# Side-chain substitutions in a minibinder against a Sutterella YdaS family protein

A tyrosine was the only aromatic residue at the binding site on the target, a YdaS family helix-turn-helix protein from Sutterella. Around it lay a largely helical surface of small, aliphatic and charged residues. The binder was a 92-residue miniprotein that faced this surface with its first two helices.

Target sequence (possibly one domain of the protein): MTTTTSKQDFITSVVREFGENAGSRGNGESALAKACGVSRITVRNWKKKNSVSAAYADKVAELTGVPAYRLNAEQRLGVEAVASKLGLV

Starting binder sequence: VISERDIREVIEIVAEGIKRLLSDLRKAIDDGDPEKVKAFKKSLLSFISAFIEALKQYLKKNPDKGSEANKTISALIKVLKELMKIVEKIGQ

Predicted complex (target, then binder):
């Protein structure tokens, strides 16, 4: 993943990459939903919000290798805002 | 060089974000939901670590140890590290 911040479709990319790595042909929703024990609709909502809910961010991080704070929009944007204020980005 | 205003905004962002995850963690504890306690604990640690790393990168890029900004940022790192120790012990 690039260090470019505020990608509107970051979670969509994470879900797609997970599906591809799992050998799935679709958009990855069913693959990630199965791995997390949630409905496909839950994953679709995560994509719509560009945010994994905080309750599942750790599990998705385990499955995808993406740090948990990046998966949740509030946490990701908070870290990105701090990095910006510090002149790092 | 970071301004005093920017330092205050950094502290506000850090404090607000941690407060929200601590609230989630407290609710999970009150609900007796050990899987959510584990999940929010790990998310909080990941979040705090990301802030510490950003602050350390600032100090590496701006090595003027005598500046008030660097003293404040060093103190914030120390506070965040102590908070991580407290969070790690939650649920043990």
């Amino acid at each position: 993943m690039t260090t470019t911040t505020s990608k509107q479709d970051f979670i969509t990319s994470v879900v797609r990459e997970f599906g591809e790595n799992a050998g799935s042909r679709g958009n990855g929703e069913s693959a990630l939903a199965k791995a997390c024990g949630v409905s496909r609709i839950t994953v679709r909502n995560w994509k719509k919000k560009n945010s994994v809910s905080a309750a599942y961010a750790d599990k998705v991080a385990e499955l995808t290798g993406v740090p948990a704070y990046r998966l949740n929009a509030e946490q990701r944007l908070g870290v990105e805002a701090v990095a910006s204020k510090l002149g790092l980005v | 060089v970071i301004s005093e205003r920017d330092i205050r905004e950094v502290i506000e962002i850090v404090a607000e974000g941690i407060k929200r995850l601590l609230s989630d963690l407290r609710k999970a504890i009150d609900d007796g939901d050990p899987e959510k306690v584990k999940a929010f604990k790990k998310s909080l640690l990941s979040f705090i670590s990301a802030f510490i790393e950003a602050l350390k990168q600032y100090l590496k890029k701006n090595p003027d140890k005598g500046s008030e900004a660097n003293k404040t940022i060093s103190a914030l790192i120390k506070v965040l590290k102590e908070l991580m120790k407290i969070v790690e012990k939650i649920g043990q």

All structures and binding effects were computed, and none was measured. Each mutant was made from, and compared with, the best binder up to that point, termed the working design.

## A54L

A54L tightened the binder's predicted grip on the target. Ala54, in binder helix 2, had only grazed target Leu86 and Leu88, whereas leucine nestled against target Val79, Val82, Ala83 and Leu88. The longer side chain probably filled a hydrophobic space that a methyl group had left open. This mutant became the working design.

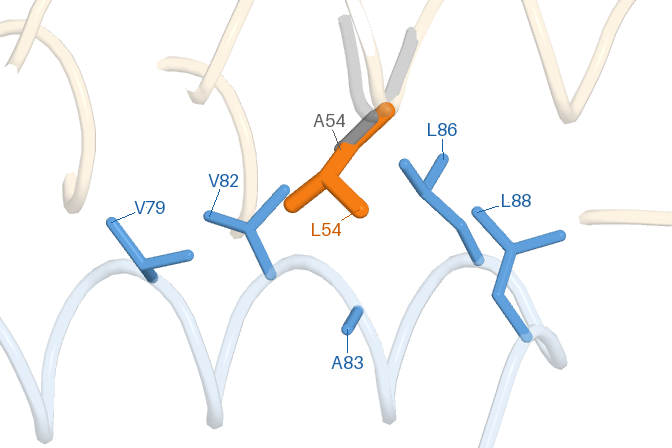
A54L beside target Val79, Val82, Ala83, Leu86 and Leu88, with the old side chain in gray, the new one in orange and target residues in blue. In every panel, a dashed line is a polar contact in that particular model; only those that persist from model to model count as bonds in the text.

## F51Y

Carrying F51Y, the binder was essentially unchanged in predicted binding. Tyrosine kept the contacts of this helix 2 phenylalanine with target Gly78, Val79 and Val82, and added hydrogen bonding to the backbone of the first two. Binder Ile13 and Phe47 gained contact with target Lys85 and Tyr69, respectively, while binder Ala50 lost target Val79. The hydrogen bonding may only have repaid the cost of removing water from the hydroxyl. Phe51 was retained.

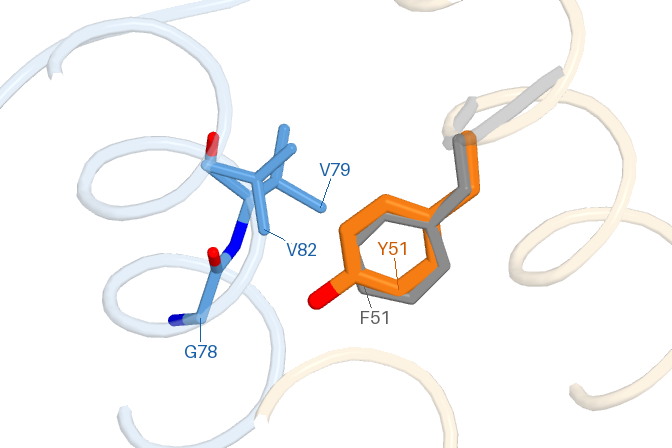
F51Y with target Gly78, Val79 and Val82.

## A50W

In simulations of the complex, the A50W mutant was predicted to bind less favorably than the working design. Ala50 in helix 2 had fitted against target Tyr69 and Val79; tryptophan kept Tyr69 but exchanged Val79 for Pro67. Binder Leu54 also lost target Val79, and binder Leu21 lost target Gln75. New contacts elsewhere, including a hydrogen bond from binder Ser43 to the target Ala54 backbone, did not compensate. The indole was probably too bulky for this close approach, and alanine was kept.

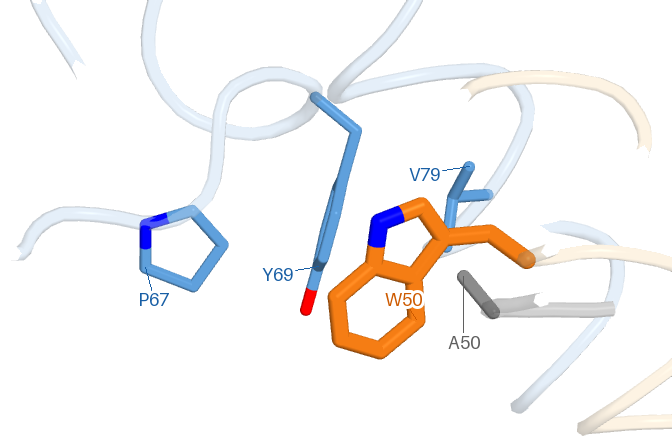
A50W with target Pro67, Tyr69 and Val79.

## E12Q

For predicted binding, E12Q was inconsequential. Neither glutamate nor glutamine at this helix 1 position made lasting contact with the target, so removing the charge presumably disturbed little. The substitution was not adopted.

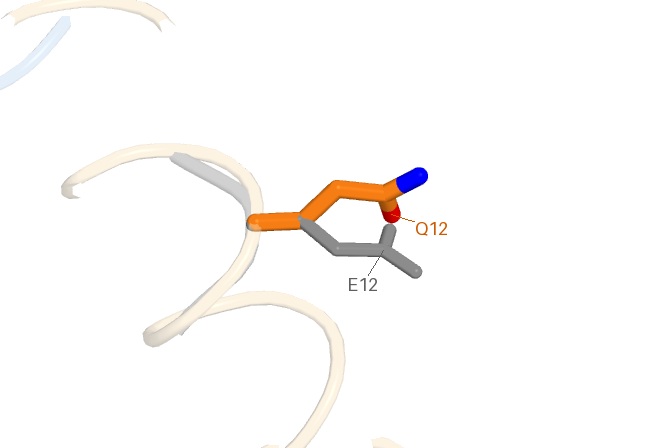
E12Q, with no target residue near enough to be drawn.

## I2L

I2L left the modelled grip about as it was. Ile2, in the binder's N-terminal loop, had brushed target Lys85 and Leu86, and leucine rested more fully on Leu86. Exchanging similar hydrophobic side chains at the edge of the interface apparently mattered little, and Ile2 stayed.

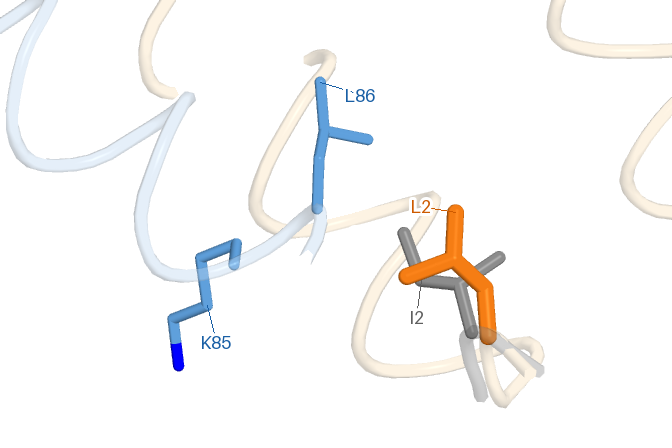
I2L with target Lys85 and Leu86.

## S43D

With S43D, the binder was impaired in predicted binding. Ser43 in helix 2 had lain in light contact with target Ala54, Ala57, Asp58, Ala68 and Gln75. Aspartate formed a hydrogen bond to that glutamine, but binder Ala50 lost contact with target Val79. A carboxylate in this confined spot, near target Asp58, plausibly cost more through lost hydration and repulsion than the bond returned. Serine was retained.

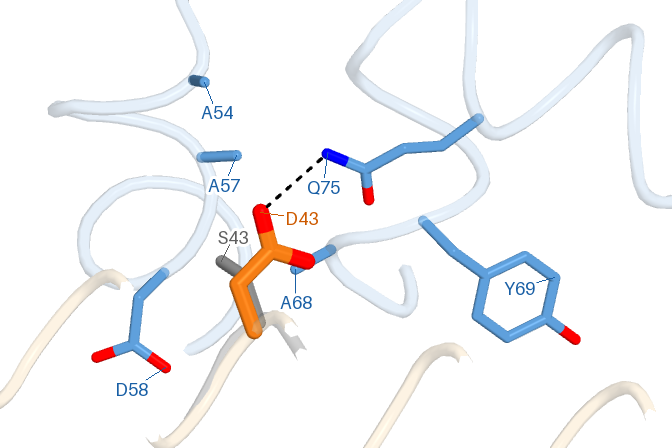
S43D with target Ala54, Ala57, Asp58, Ala68, Tyr69 and Gln75.

## V10S+F47H+K61Y

The V10S+F47H+K61Y mutant was computed to bind far less favorably than the working design. It could not be placed reliably on the target, so its contacts were unknown. Previously, binder Val10 had lain against target Val82, Lys85 and Leu86, binder Phe47 had covered target Gln75 and Val79, and binder Lys61 had hydrogen-bonded to the target Gly87 backbone. Making nonpolar contact positions polar was a plausible cause, but the three effects could not be separated. The set was discarded.

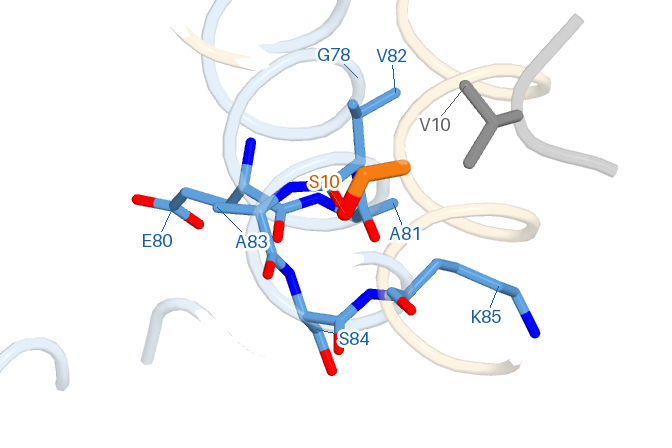
V10S, overlaid on the working design's pose, with target Gly78 and the stretch from Glu80 to Lys85.

## E9D+R20F+F47V

E9D+R20F+F47V had little net effect on predicted binding. In helix 1, Asp9 preserved the salt bridge of Glu9 to target Lys85, while Phe20 gave up that of Arg20 to target Glu74. In helix 2, Val47 touched target Tyr69 instead of Gln75 and Val79.

Elsewhere, binder Asp6 and Lys38 formed salt bridges with target Lys85 and Glu62, respectively, and binder Ile2 settled against target Leu86. Binder Val10 lost target Val82, and binder Lys42 lost its bridge to target Glu62. Gains and losses may have cancelled, and none of the substitutions was carried forward.

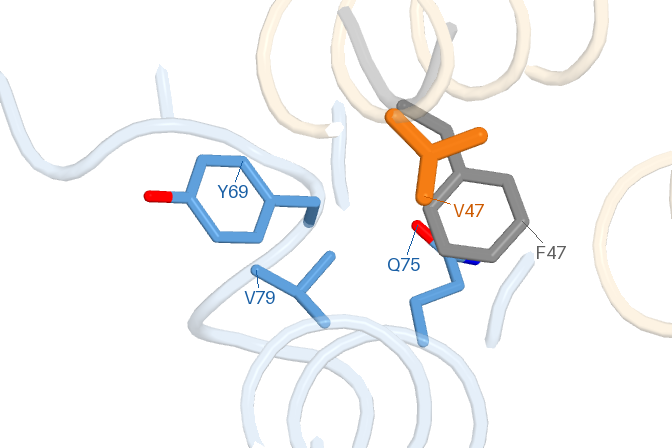
F47V with target Tyr69, Gln75 and Val79.

## I13A

I13A loosened the predicted grip. Ile13 had reached from helix 1 to target Gly78 and Val82, but alanine made only glancing contact with Val82. Because glycine has no side chain, the binder must supply the bulk at such a spot, and truncation probably left a gap. Isoleucine was kept.

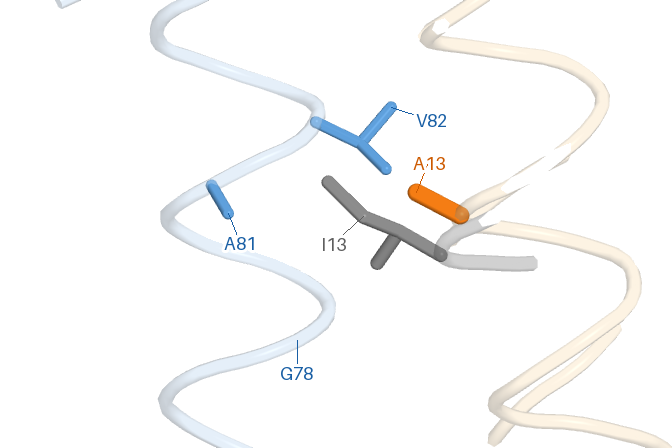
I13A with target Gly78, Ala81 and Val82.

## V10E

Carrying V10E, the binder was severely impaired in predicted binding. No dependable arrangement of the complex emerged. Val10 in helix 1 had been seated among target Val82, Lys85 and Leu86, and forcing a carboxylate against the valine and leucine was probably too costly, even with a lysine nearby. This single substitution suggested a need for a nonpolar side chain, consistent with the earlier mutant containing V10S. Val10 was retained.

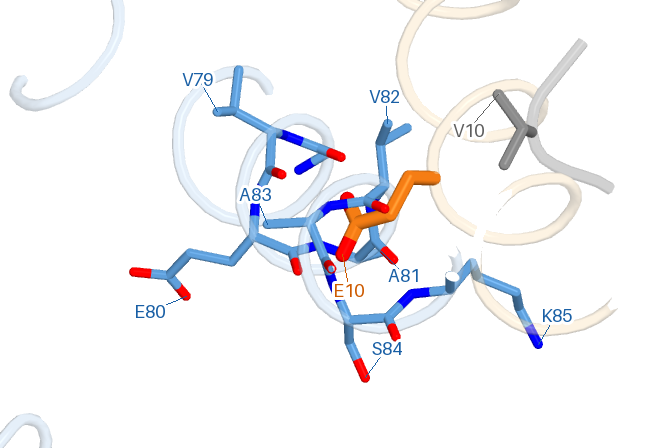
V10E, overlaid on the working design's pose, with the target stretch from Gly78 to Lys85.

## I13F+L21T+Y58I

The I13F+L21T+Y58I mutant was modelled as binding much less favorably than the working design. Its position on the target was too uncertain for contacts to be assigned. The substitutions replaced binder Ile13 over target Gly78 and Val82, binder Leu21 against target Gln75, and binder Tyr58 against target Leu86. A rigid ring might have crowded the first site, and smaller side chains might have uncovered the others, but no substitution was isolated. All were dropped.

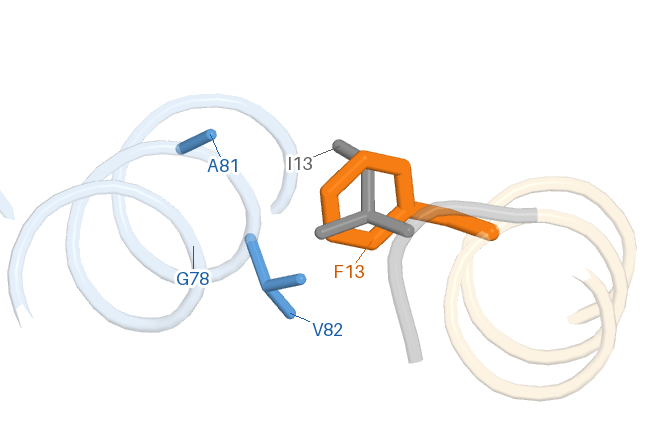
I13F with target Gly78, Ala81 and Val82.

## S46Y+L55Y+Y58L

For predicted binding, S46Y+L55Y+Y58L was very harmful. This helix 2 mutant also lacked a trustworthy bound model. Binder Ser46 had only just reached target Ala68 and Tyr69, while binder Leu55 and Tyr58 had both leaned on target Leu86. Crowding by the new tyrosines and disrupted packing around Leu86 were both possible explanations. Position 58 had changed in the preceding mutant too, but never alone, so its role remained unresolved. The working design stood.

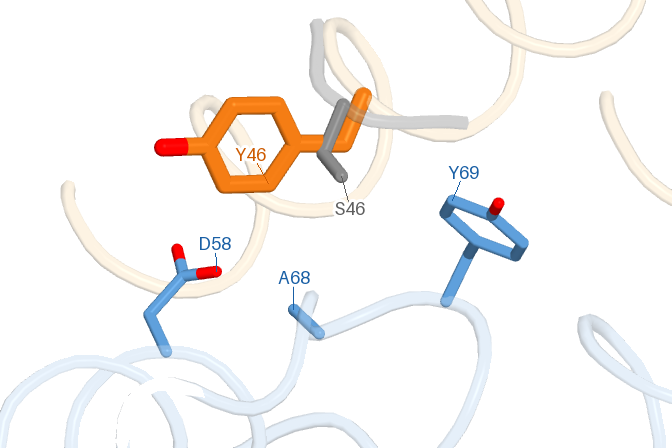
S46Y with target Asp58, Ala68 and Tyr69.

## K42G

K42G strengthened the predicted hold on the target. Lys42 in helix 2 had lain against target Asp58 and formed a salt bridge with target Glu62, whereas glycine scarcely reached Asp58. Binder Lys38, one turn away, now formed salt bridges with both acidic residues, and binder Ser46 hydrogen-bonded to the target Ala68 backbone. Removing the long side chain may have let the helix settle closer while a neighbor took over the charge pairing. The mutant became the working design.

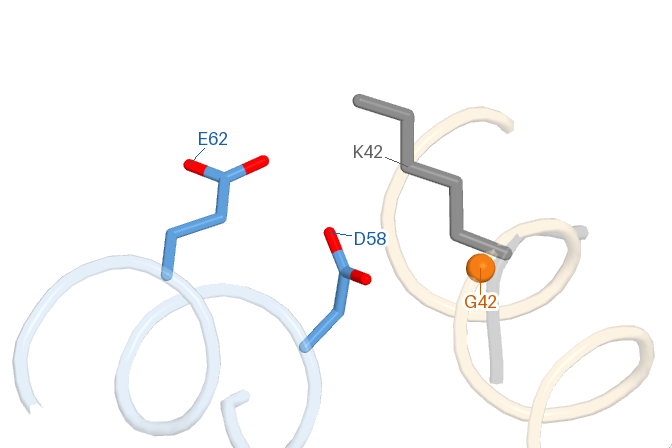
K42G with target Asp58 and Glu62.

## E16R+A39G+F47L

With E16R+A39G+F47L, the binder was improved in predicted binding. Position 16 in helix 1 made no persistent target contact as either glutamate or arginine. In helix 2, Gly39 skimmed target Ala54 as well as the Ala55 and Asp58 that alanine had approached. Leu47 kept the contact of phenylalanine with target Gln75 but not with Val79.

Binder Ile13 gained target Ala81, and binder Ser43 formed a hydrogen bond to the target Ala54 backbone. Binder Lys38 lost its bridge to target Asp58, and binder Phe51 lost target Gly78. The smaller side chains may have eased the seating of helix 2, although no single substitution could be credited. All three entered the working design.

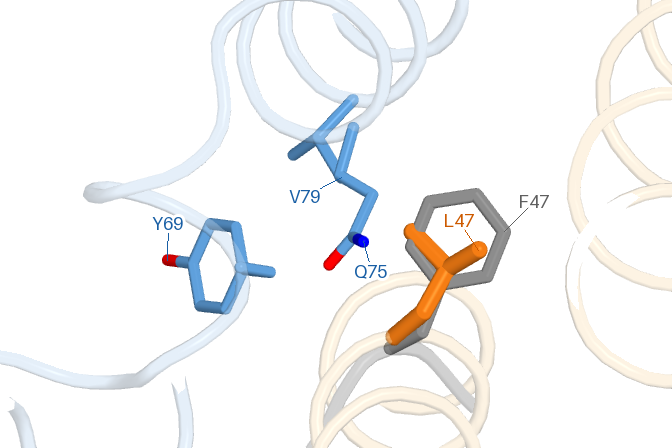
F47L with target Tyr69, Gln75 and Val79.

## I13M

In simulations, the I13M mutant was predicted to bind about as favorably as the working design. Methionine kept the contacts of isoleucine with target Ala81 and Val82 but traded Gly78 for Lys85, which also formed a salt bridge with binder Asp6. Unlike alanine, this flexible side chain apparently supplied enough nonpolar bulk. It offered no clear advantage, and Ile13 remained.

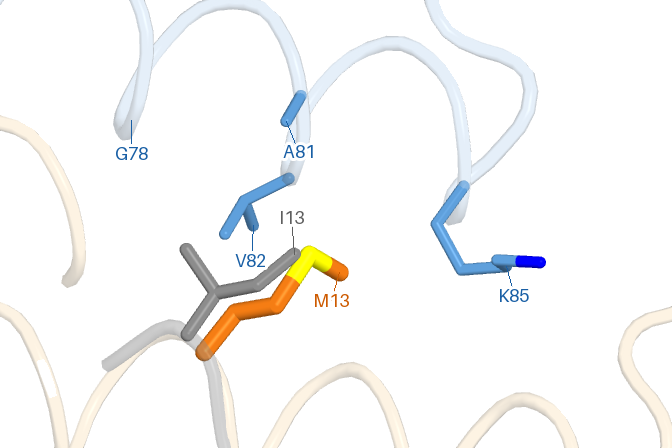
I13M with target Gly78, Ala81, Val82 and Lys85.

## F40L

F40L made little difference to predicted binding. Leucine at this helix 2 position covered target Ala54 and Ala55 as phenylalanine had, suggesting that these small side chains did not require an aromatic partner. Binder Ser46 lost its hydrogen bond and packing with target Ala68 at no evident cost. Phe40 was kept.

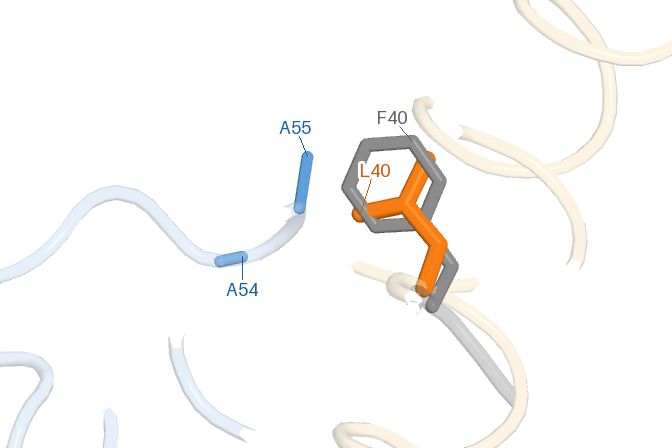
F40L with target Ala54 and Ala55.

## G42K

The reversion G42K weakened the predicted grip. The restored lysine lay against target Asp58, which glycine had hardly reached, but formed no salt bridge, and binder Ser46 lost its interactions with target Ala68. F40L had lost the same interactions without penalty, so they were unlikely to be the whole explanation. Crowding by lysine remained a plausible reading of both substitutions at this position. Gly42 was retained.

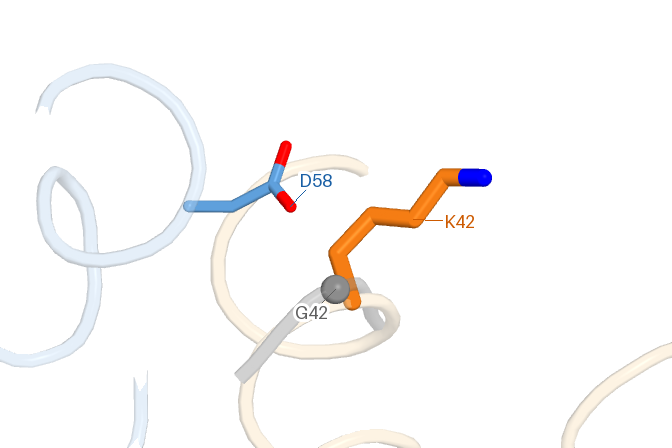
G42K with target Asp58.

## K38R+S43D+L55I

Carrying K38R+S43D+L55I, the binder was greatly impaired in predicted binding. No credible bound pose was obtained. In the working design's helix 2, Lys38 had made light contact with target Asp58 and Glu62, Ser43 had hydrogen-bonded to the target Ala54 backbone, and Leu55 had rested against target Leu86. S43D, unfavorable alone in an earlier background, was a likely contributor, since aspartate cannot replace the serine hydroxyl as a hydrogen-bond donor. The other substitutions may have deepened the loss, and none was adopted.

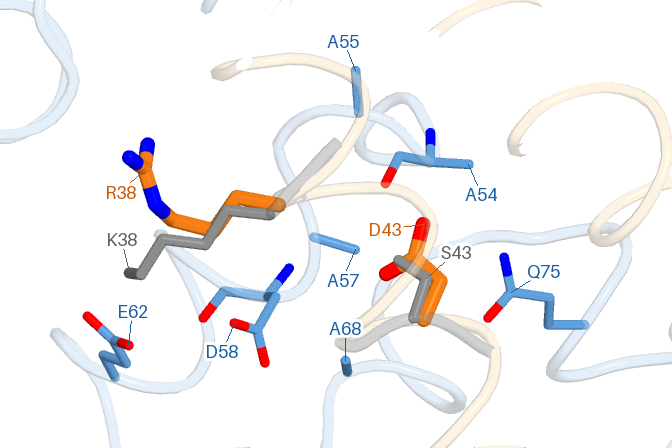
S43D and K38R, overlaid on the working design's pose, with target Ala54, Ala55, Ala57, Asp58, Glu62, Ala68 and Gln75.

## Final design and preferences of the site

The best design overall carried E16R+A39G+K42G+F47L+A54L. It was predicted to bind far better than the starting binder, with a confidently modelled interface.

Final binder sequence: VISERDIREVIEIVARGIKRLLSDLRKAIDDGDPEKVKGFKGSLLSLISAFIELLKQYLKKNPDKGSEANKTISALIKVLKELMKIVEKIGQ

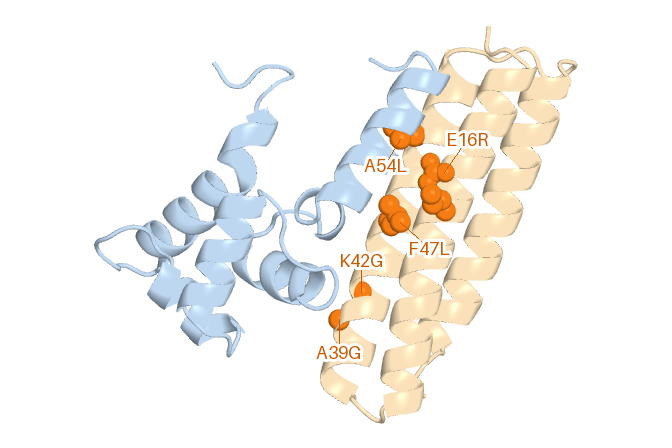
The final complex, with the target in pale blue, the binder in pale orange and side chains that differ from the start as orange spheres.

The predictions favored close nonpolar coverage of the target from Gly78 to Leu88. That surface was served by valine at binder position 10, isoleucine or methionine at 13, phenylalanine or tyrosine at 51, and leucine rather than alanine at 54. Binder Leu55 and Tyr58 covered target Leu86, although neither was varied alone.

Toward target Asp58, Ala68 and Tyr69, the predictions favored small residues on helix 2: glycine at 42, serine at 43 and alanine at 50. Ser46 provided hydrogen bonds to the target backbone, position 40 accepted phenylalanine or leucine, and Gly39 and Leu47 were supported only as part of a combination. At the rim, binder Glu9 and Arg20 paired with target Lys85 and Glu74, but added salt bridges or hydrogen bonds did not reliably improve predicted binding. The choices to avoid, according to the models, were an acidic side chain at binder position 10 or 43, truncation to alanine at 13, lysine at 42 and a bulky ring at 50.